# Recognition of an ArnR1-like winged helix domain by a minibinder

The target was an ArnR1-like winged helix-turn-helix domain-containing protein from Bacillaceae.

Target sequence: MSTLVEKKVNNVLNIVNSEGNIKRSHLTSVVKERKDMYFTSIFSLDDLVELVVIKGLLEKNNDILSITEKGKKFVERA

Starting binder, 94 residues: SHMTLREYFRDLLEELETQPEEILRLARHHPSIDLGMVRRFFANLLREIRELKRRAREAGDRELERRVAELERRAAREERRVIREHREIRRAAQ

Predicted starting complex, target first:
Amino acid sequence: MSTLVEKKVNNVLNIVNSEGNIKRSHLTSVVKERKDMYFTSIFSLDDLVELVVIKGLLEKNNDILSITEKGKKFVERA
Amino acid sequence: SHMTLREYFRDLLEELETQPEEILRLARHHPSIDLGMVRRFFANLLREIRELKRRAREAGDRELERRVAELERRAAREERRVIREHREIRRAAQ
């Protein structure tokens, strides 16, 4: 995964991890409040979430996102 | 976190070199990786490339501006290839 995408993924994973779990709509609100310029650069937030769920870094249960053990290991490497 | 223009270029090049193949790989087994995601990825990538080109021009960095223009053309060609290959994946998978 590229450096730019990795930074965006790490930001999303850290937000979800710090909240324990989070509604998808709340994640959108948190991202909008952050001043990091690359949250919206290459993948949209919706598309990025889809990709990280597919890769097993997040779980999606209905509208709730939570971090997986694989996701925790991913952010620890960063 | 603020990047230099050359770091920004390197990151966008890496995106173009790595993400299209990852998208295609995932699309083979995940219908949710659809043509819309492909088009949005390239629209966003091209937007970032054009922004970098503008910043390189404003900075007077003619060499970087030239390389970014080449990256823009390459990204446009890559988009056409990836769309074509995504369609082949879907046709084969029904």
């Amino acid at each position: 995964m590229s450096t730019l995408v990795e930074k965006k993924v790490n930001n999303v994973l850290n937000i979800v991890n710090s909240e324990g779990n989070i509604k998808r709509s709340h994640l959108t609100s948190v991202v909008k409040e952050r001043k990091d310029m690359y949250f919206t650069s290459i993948f949209s937030l919706d598309d990025l979430v889809e990709l990280v769920v597919i890769k097993g870094l997040l779980e999606k249960n209905n509208d709730i996102l939570s971090i997986t053990e694989k996701g925790k290991k991913f952010v620890e490497r960063a | 976190s603020h990047m230099t223009l050359r770091e920004y270029f390197r990151d966008l090049l890496e995106e173009l070199e790595t993400q299209p193949e990852e998208i295609l790989r995932l699309a083979r087994h995940h219908p949710s990786i659809d043509l819309g995601m492909v088009r949005r990825f390239f629209a966003n990538l091209l937007r970032e490339i054009r922004e970098l080109k503008r910043r390189a021009r404003e900075a007077g960095d003619r060499e970087l501006e030239r390389r970014v223009a080449e990256l823009e053309r390459r990204a446009a060609r890559e988009e056409r290839r990836v769309i074509r290959e995504h369609r082949e994946i879907r046709r084969a998978a029904q």

All structures and binding effects described here were computed, and none was measured.

## The target's I42–F43 loop and E50

Round 1 introduced F41L, which on this prediction would make binding much weaker. In the starting design, F41 on the binder's second helix lay against the target's loop residues I42 and F43. The leucine variant could not be placed reliably, perhaps because the smaller side chain fitted this hydrophobic patch poorly. The starting design remained the parent, the best design so far and the basis for the next round.

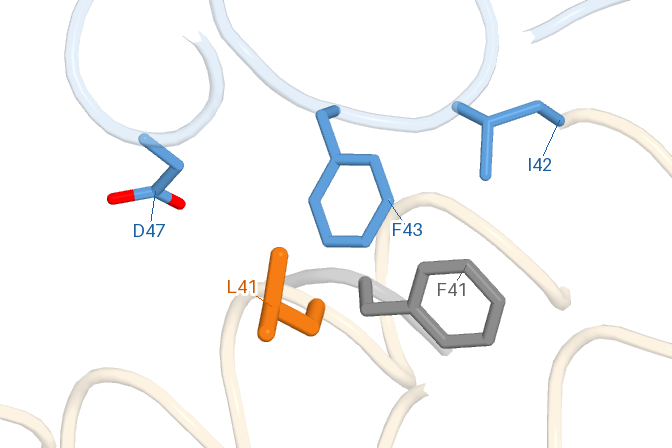
F41L, overlaid on the parent's pose, near target I42, F43 and D47, with the old side chain gray, the new one orange and target residues blue. These views use one predicted model apiece and draw its polar contacts as dashes; a bond that most other predictions lack is treated as absent in the text.

In round 2, S32D left the design a far weaker predicted binder and was discarded. S32, in the loop between the binder's first two helices, had hydrogen-bonded to the target's E50. No dependable complex emerged with aspartate, whose negative charge would be expected to repel that glutamate.

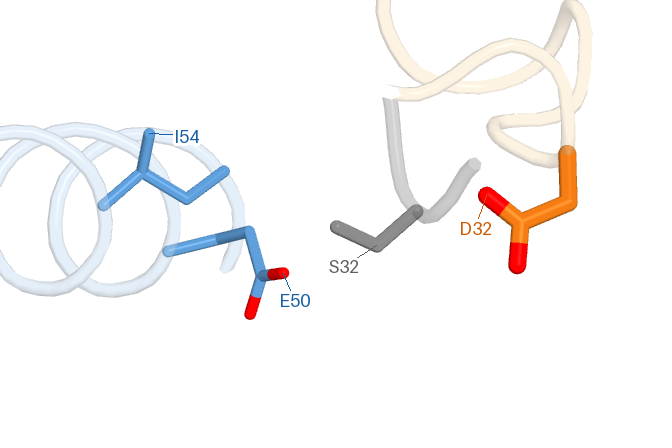
S32D, overlaid on the parent's pose, beside target E50 and I54.

## The target's amino terminus and nearby surface

When Q19E was introduced in round 3, predicted binding improved. Q19, on the binder's first helix, had touched the target's V5 and F43. Glutamate kept those contacts and added hydrogen bonds to the side chain and backbone of target S2. That serine precedes a helix, where exposed backbone amides often welcome a negative charge, which may explain the gain.

Elsewhere, binder T18 reached target M1 and S2, binder E15 let go of target V5, and binder R25 approached the like-charged target K55. The variant became the parent.

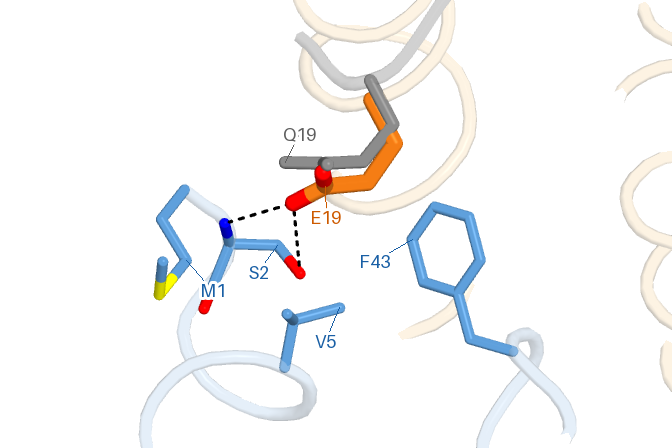
Q19E among target M1, S2, V5 and F43.

Computed binding after E15I+M37H, in round 4, was much weaker. Binder E15 had hydrogen-bonded to target S2 and touched L4 and I42, while M37 on the binder's second helix had rested on target D47, E50 and L51. The variant had no trustworthy placement and was dropped. A branched residue at 15 or a polar ring at 37 could have been responsible.

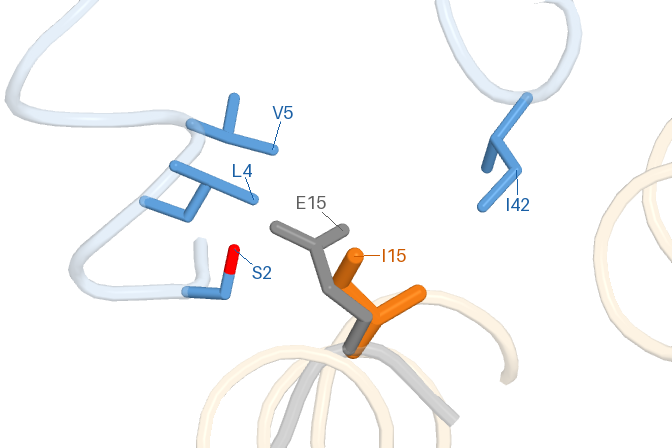
E15I with target S2, L4, V5 and I42.

Round 5 tested E15I+S32F, and predicted affinity was greatly reduced. Isoleucine retained contact with target I42 but lost S2 and L4, and phenylalanine gave up the hydrogen bond to target E50 without finding a steady partner. A new hydrogen bond from binder E48 to target S41 apparently did not compensate, and the parent stood.

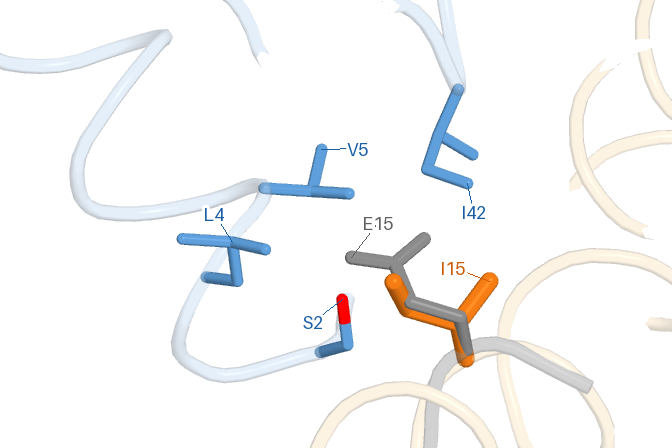
E15I beside target S2, L4, V5 and I42.

Binding was modelled in round 6 for E19G, which hurt it badly. Glycine held none of the glutamate's contacts with target S2, V5 and F43. Neighboring binder residues also loosened: E14 lost a contact with target T3, E15 its hydrogen bond to S2, and T18 its contact with M1. This suggested that E19 organized the whole patch, although glycine may also have destabilized the helix. E19 was kept.

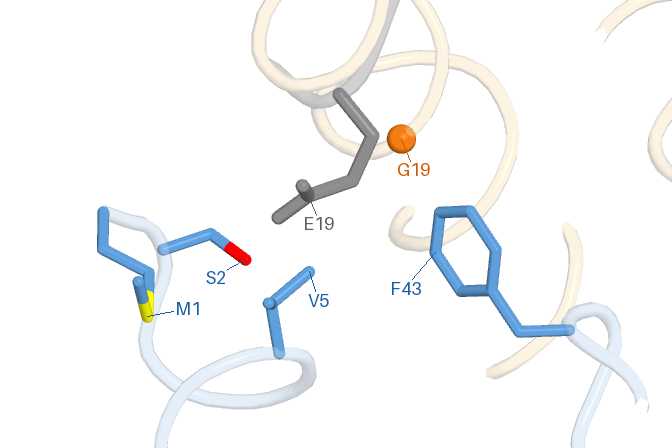
E19G with target M1, S2, V5 and F43.

Round 7 brought E14I+E48Q, predicted to make binding weaker. E14, on the binder's first helix, had hydrogen-bonded to the side chain and backbone of target T3, whereas isoleucine only touched S2. On the second helix, residue 48 shifted from target I42 to T40, and binder T18 again lost target M1. The missing hydrogen bonds were a plausible cause, though neither mutation was tested alone. Neither was retained.

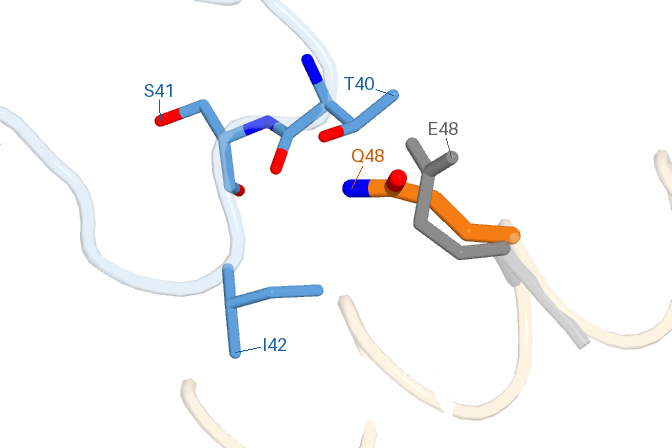
E48Q near target T40, S41 and I42.

In round 8, E19Q+S32A yielded a weaker binder in the calculation and was set aside. Glutamine still touched target V5 and F43 but no longer bonded to S2, and alanine met target E50 without a hydrogen bond. Binder E14 also lost a hydrogen bond to target T3, E15 its bond to S2, and T18 its contact with M1. This agreed with round 3, although alanine may have shared the cost.

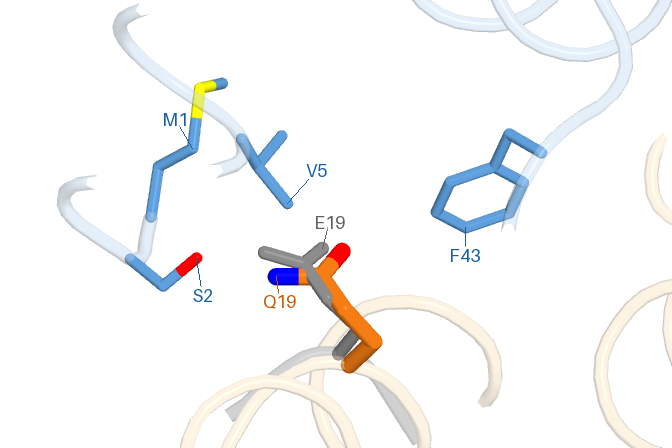
E19Q among target M1, S2, V5 and F43.

## The binder's second helix and preceding loop

With F41M placed in the parent in round 9, predicted binding declined steeply. The binder's ring had contacted target I42 and F43, and the methionine variant gave no credible bound arrangement. A flexible chain apparently could not replace the ring in this parent, which was left unchanged.

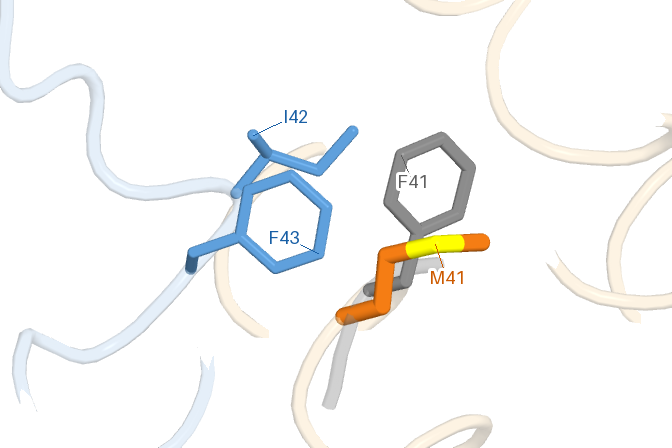
F41M beside target I42 and F43.

Round 10 returned to F41L, now alongside E19, and modelled binding was again much weaker. Where phenylalanine had met target I42 and F43, leucine left the complex uncertain. The added hydrogen bonds at the target's amino terminus evidently did not rescue it, and it was rejected.

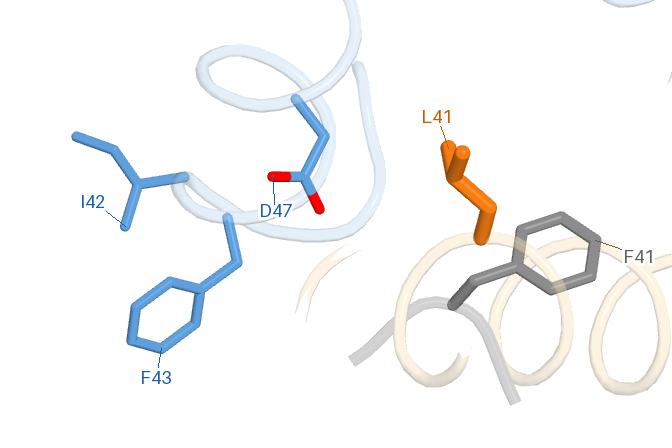
F41L with target I42, F43 and D47.

Expected affinity after R10E+S32F, in round 11, fell sharply. R10, on the binder's first helix, had no lasting target contact, so the contacts say little about its charge reversal. Phenylalanine at 32 removed the hydroxyl that had bonded to target E50, as in round 5. The binding mode was unresolved, and neither mutation was carried forward.

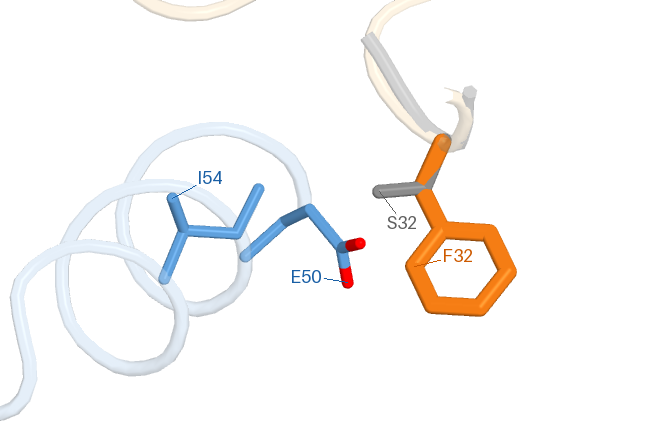
S32F, overlaid on the parent's pose, near target E50 and I54.

## Around the target's L4, I42 and F43

Round 12 evaluated E15M+I23L, which helped predicted binding. Methionine gave up the hydrogen bond to target S2 but kept contact with L4 and I42. Leucine, further along the binder's first helix, touched target F43 as isoleucine had. Binder Y8, S32 and N44 gained contacts with target L4, E50 and S41, respectively, while binder E14 lost one with T3.

An unbranched, uncharged chain may suit the space by target L4 and I42, since methionine reached both and isoleucine in round 5 did not. The credit could not be divided, and both mutations entered the parent.

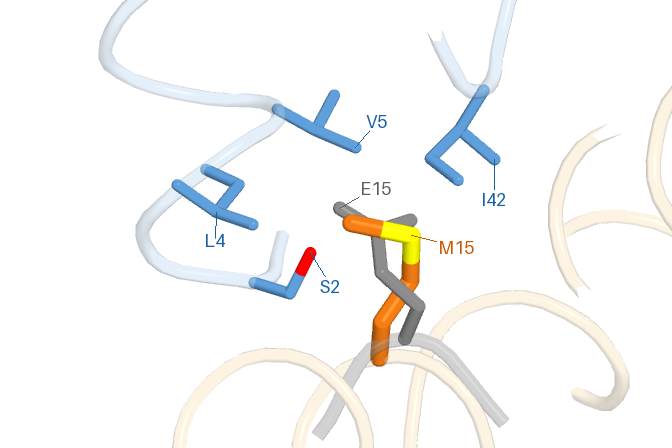
E15M among target S2, L4, V5 and I42.

According to the prediction for round 13, E14S+N44V would weaken binding greatly. Binder E14 had hydrogen-bonded to target T3, and N44, on the second helix, to the backbone of target S41 and I42. Serine was probably too short for the first role, and a valine side chain cannot form hydrogen bonds. The variant could not be positioned with confidence and was abandoned.

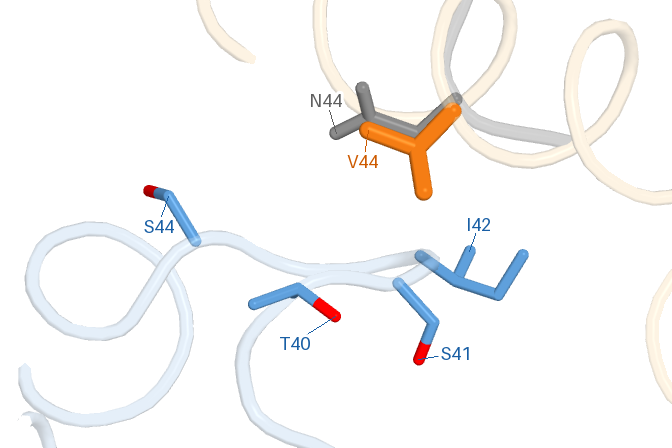
N44V, overlaid on the parent's pose, by target T40, S41, I42 and S44.

In round 14, R40K+F41Y made the design a much poorer predicted binder. Binder R40 had formed a salt bridge with target D47, and F41 had lain on target I42 and F43. Lysine keeps the charge with shorter reach, while tyrosine brings a hydroxyl toward a hydrophobic patch. Either might explain the lack of a reliable complex, and the parent was retained.

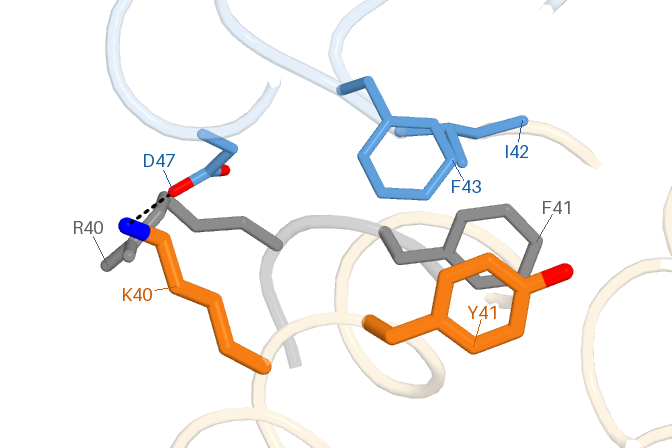
R40K+F41Y with target I42, F43 and D47.

When E19S+L24I was introduced in round 15, computed binding dropped heavily. Serine lacked the charge and length with which binder E19 had engaged target S2, V5 and F43. L24, on the same binder helix, had no steady target contact. No convincing placement was found, more plausibly because of position 19, and the pair was discarded.

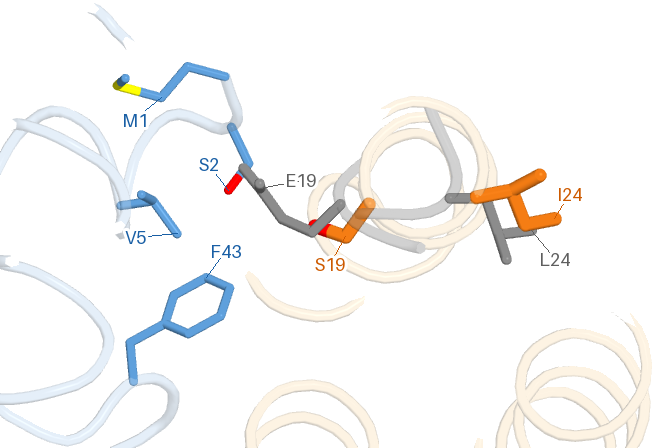
E19S+L24I, overlaid on the parent's pose, with target M1, S2, V5 and F43.

Predicted binding after L23T+F41M, in round 16, was stronger. Threonine only grazed target F43, which leucine had contacted, while methionine took over the ring's contacts with I42 and F43. Binder E14, M15 and E19 gained contacts with target T3, S41 and I42, respectively, and those added by binder Y8, S32 and N44 in round 12 disappeared.

F41M had fared badly in round 9, when the binder carried E15 and I23. Its effect therefore seemed to depend on its neighbors, perhaps because M15 and the smaller T23 let the target's loop settle differently. This variant became the parent.

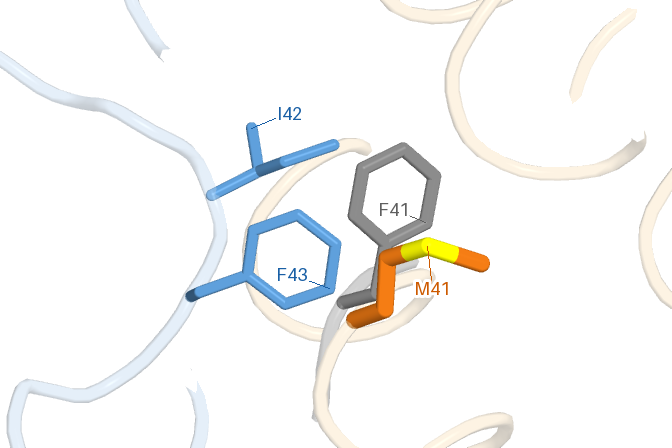
F41M against target I42 and F43.

## The target's D47 and the binder's first helix

Round 17 tested R40L, and modelled affinity was greatly reduced. Leucine could not form the salt bridge that binder R40 had made with target D47, and no dependable complex was obtained. This single mutation pointed to the charge pair as an anchor, and arginine stayed.

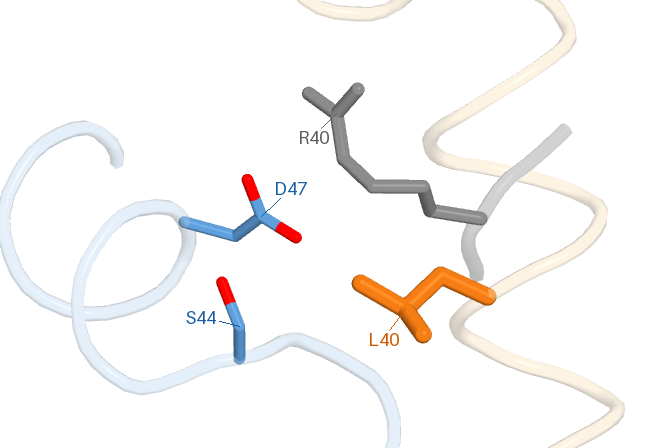
R40L near target S44 and D47.

Binding was computed in round 18 for D11E+E19Q, which hurt it. Residue 11, on the binder's first helix, touched target L4 both before and after. Glutamine at 19 kept target V5, I42 and F43 but lost S2 and its hydrogen bonds. Binder T18 released target M1 and S2, and E14 lost a contact with T3, though M15 gained T40. The recurring loss at S2 implicated E19Q, without isolating it. The parent stood.

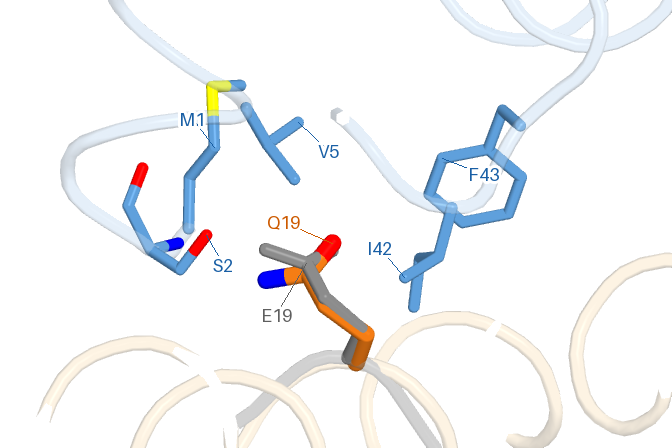
E19Q with target M1, S2, V5, I42 and F43.

Round 19 introduced M15E+M41F, which by this prediction would make binding much weaker. Glutamate recovered its hydrogen bond to target S2 and kept L4 and I42, but lost S41. Phenylalanine met target I42 and F43 as methionine had, and binder E19 lost I42. These modest contact changes did not explain so large a decline. With T23 present, at least one methionine appeared important, and both were kept.

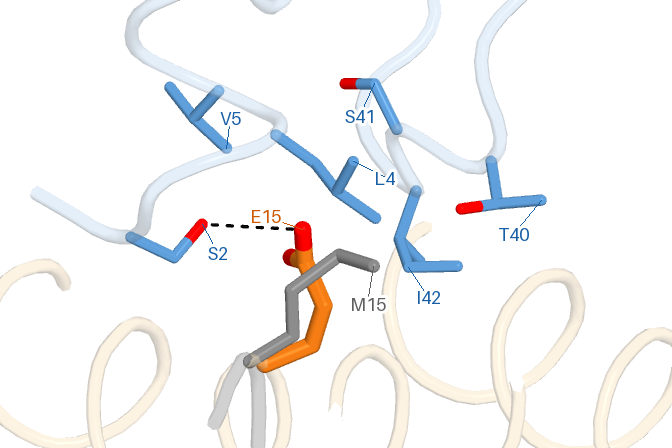
M15E among target S2, L4, V5, T40, S41 and I42.

## The assembled interface

The best design came from round 16 and differed from the start by E15M+Q19E+I23T+F41M. Its interface was modelled with confidence, and its predicted binding was far stronger than the starting design's.

Final sequence: SHMTLREYFRDLLEMLETEPEETLRLARHHPSIDLGMVRRMFANLLREIRELKRRAREAGDRELERRVAELERRAAREERRVIREHREIRRAAQ

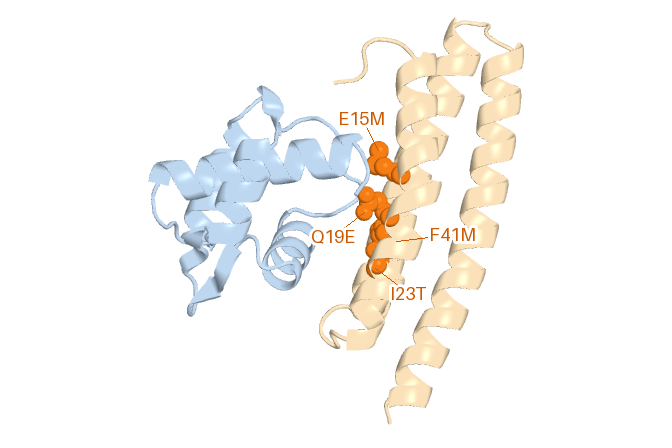
The whole final complex, with the target pale blue, the binder pale orange and side chains that differ from the start as orange spheres.

At the target's amino terminus, the predictions favor glutamate at binder position 19, bonding to S2. Glycine there fared poorly, as did variants carrying serine or glutamine. Paired mutations also support glutamate at 14, bonding to target T3.

Around the target's L4, I42 and F43, they favor methionines at binder 15 and 41 with threonine at 23, taken as a set, since methionine at 41 did poorly in an earlier setting. Asparagine at binder 44 supplies a hydrogen bond to the target loop's backbone.

Along the target helix bearing D47 and E50, they favor arginine at binder 40 and serine at 32 as the respective partners. Binder H30, I33 and M37 together cover target L51 and I54, though none was varied alone.

The predictions argue against acid or bulk at binder 32, loss of charge at 19 or 40, and leucine at 41. Isoleucine at 15 and tyrosine at 41 also look unpromising, although both were tried only in pairs.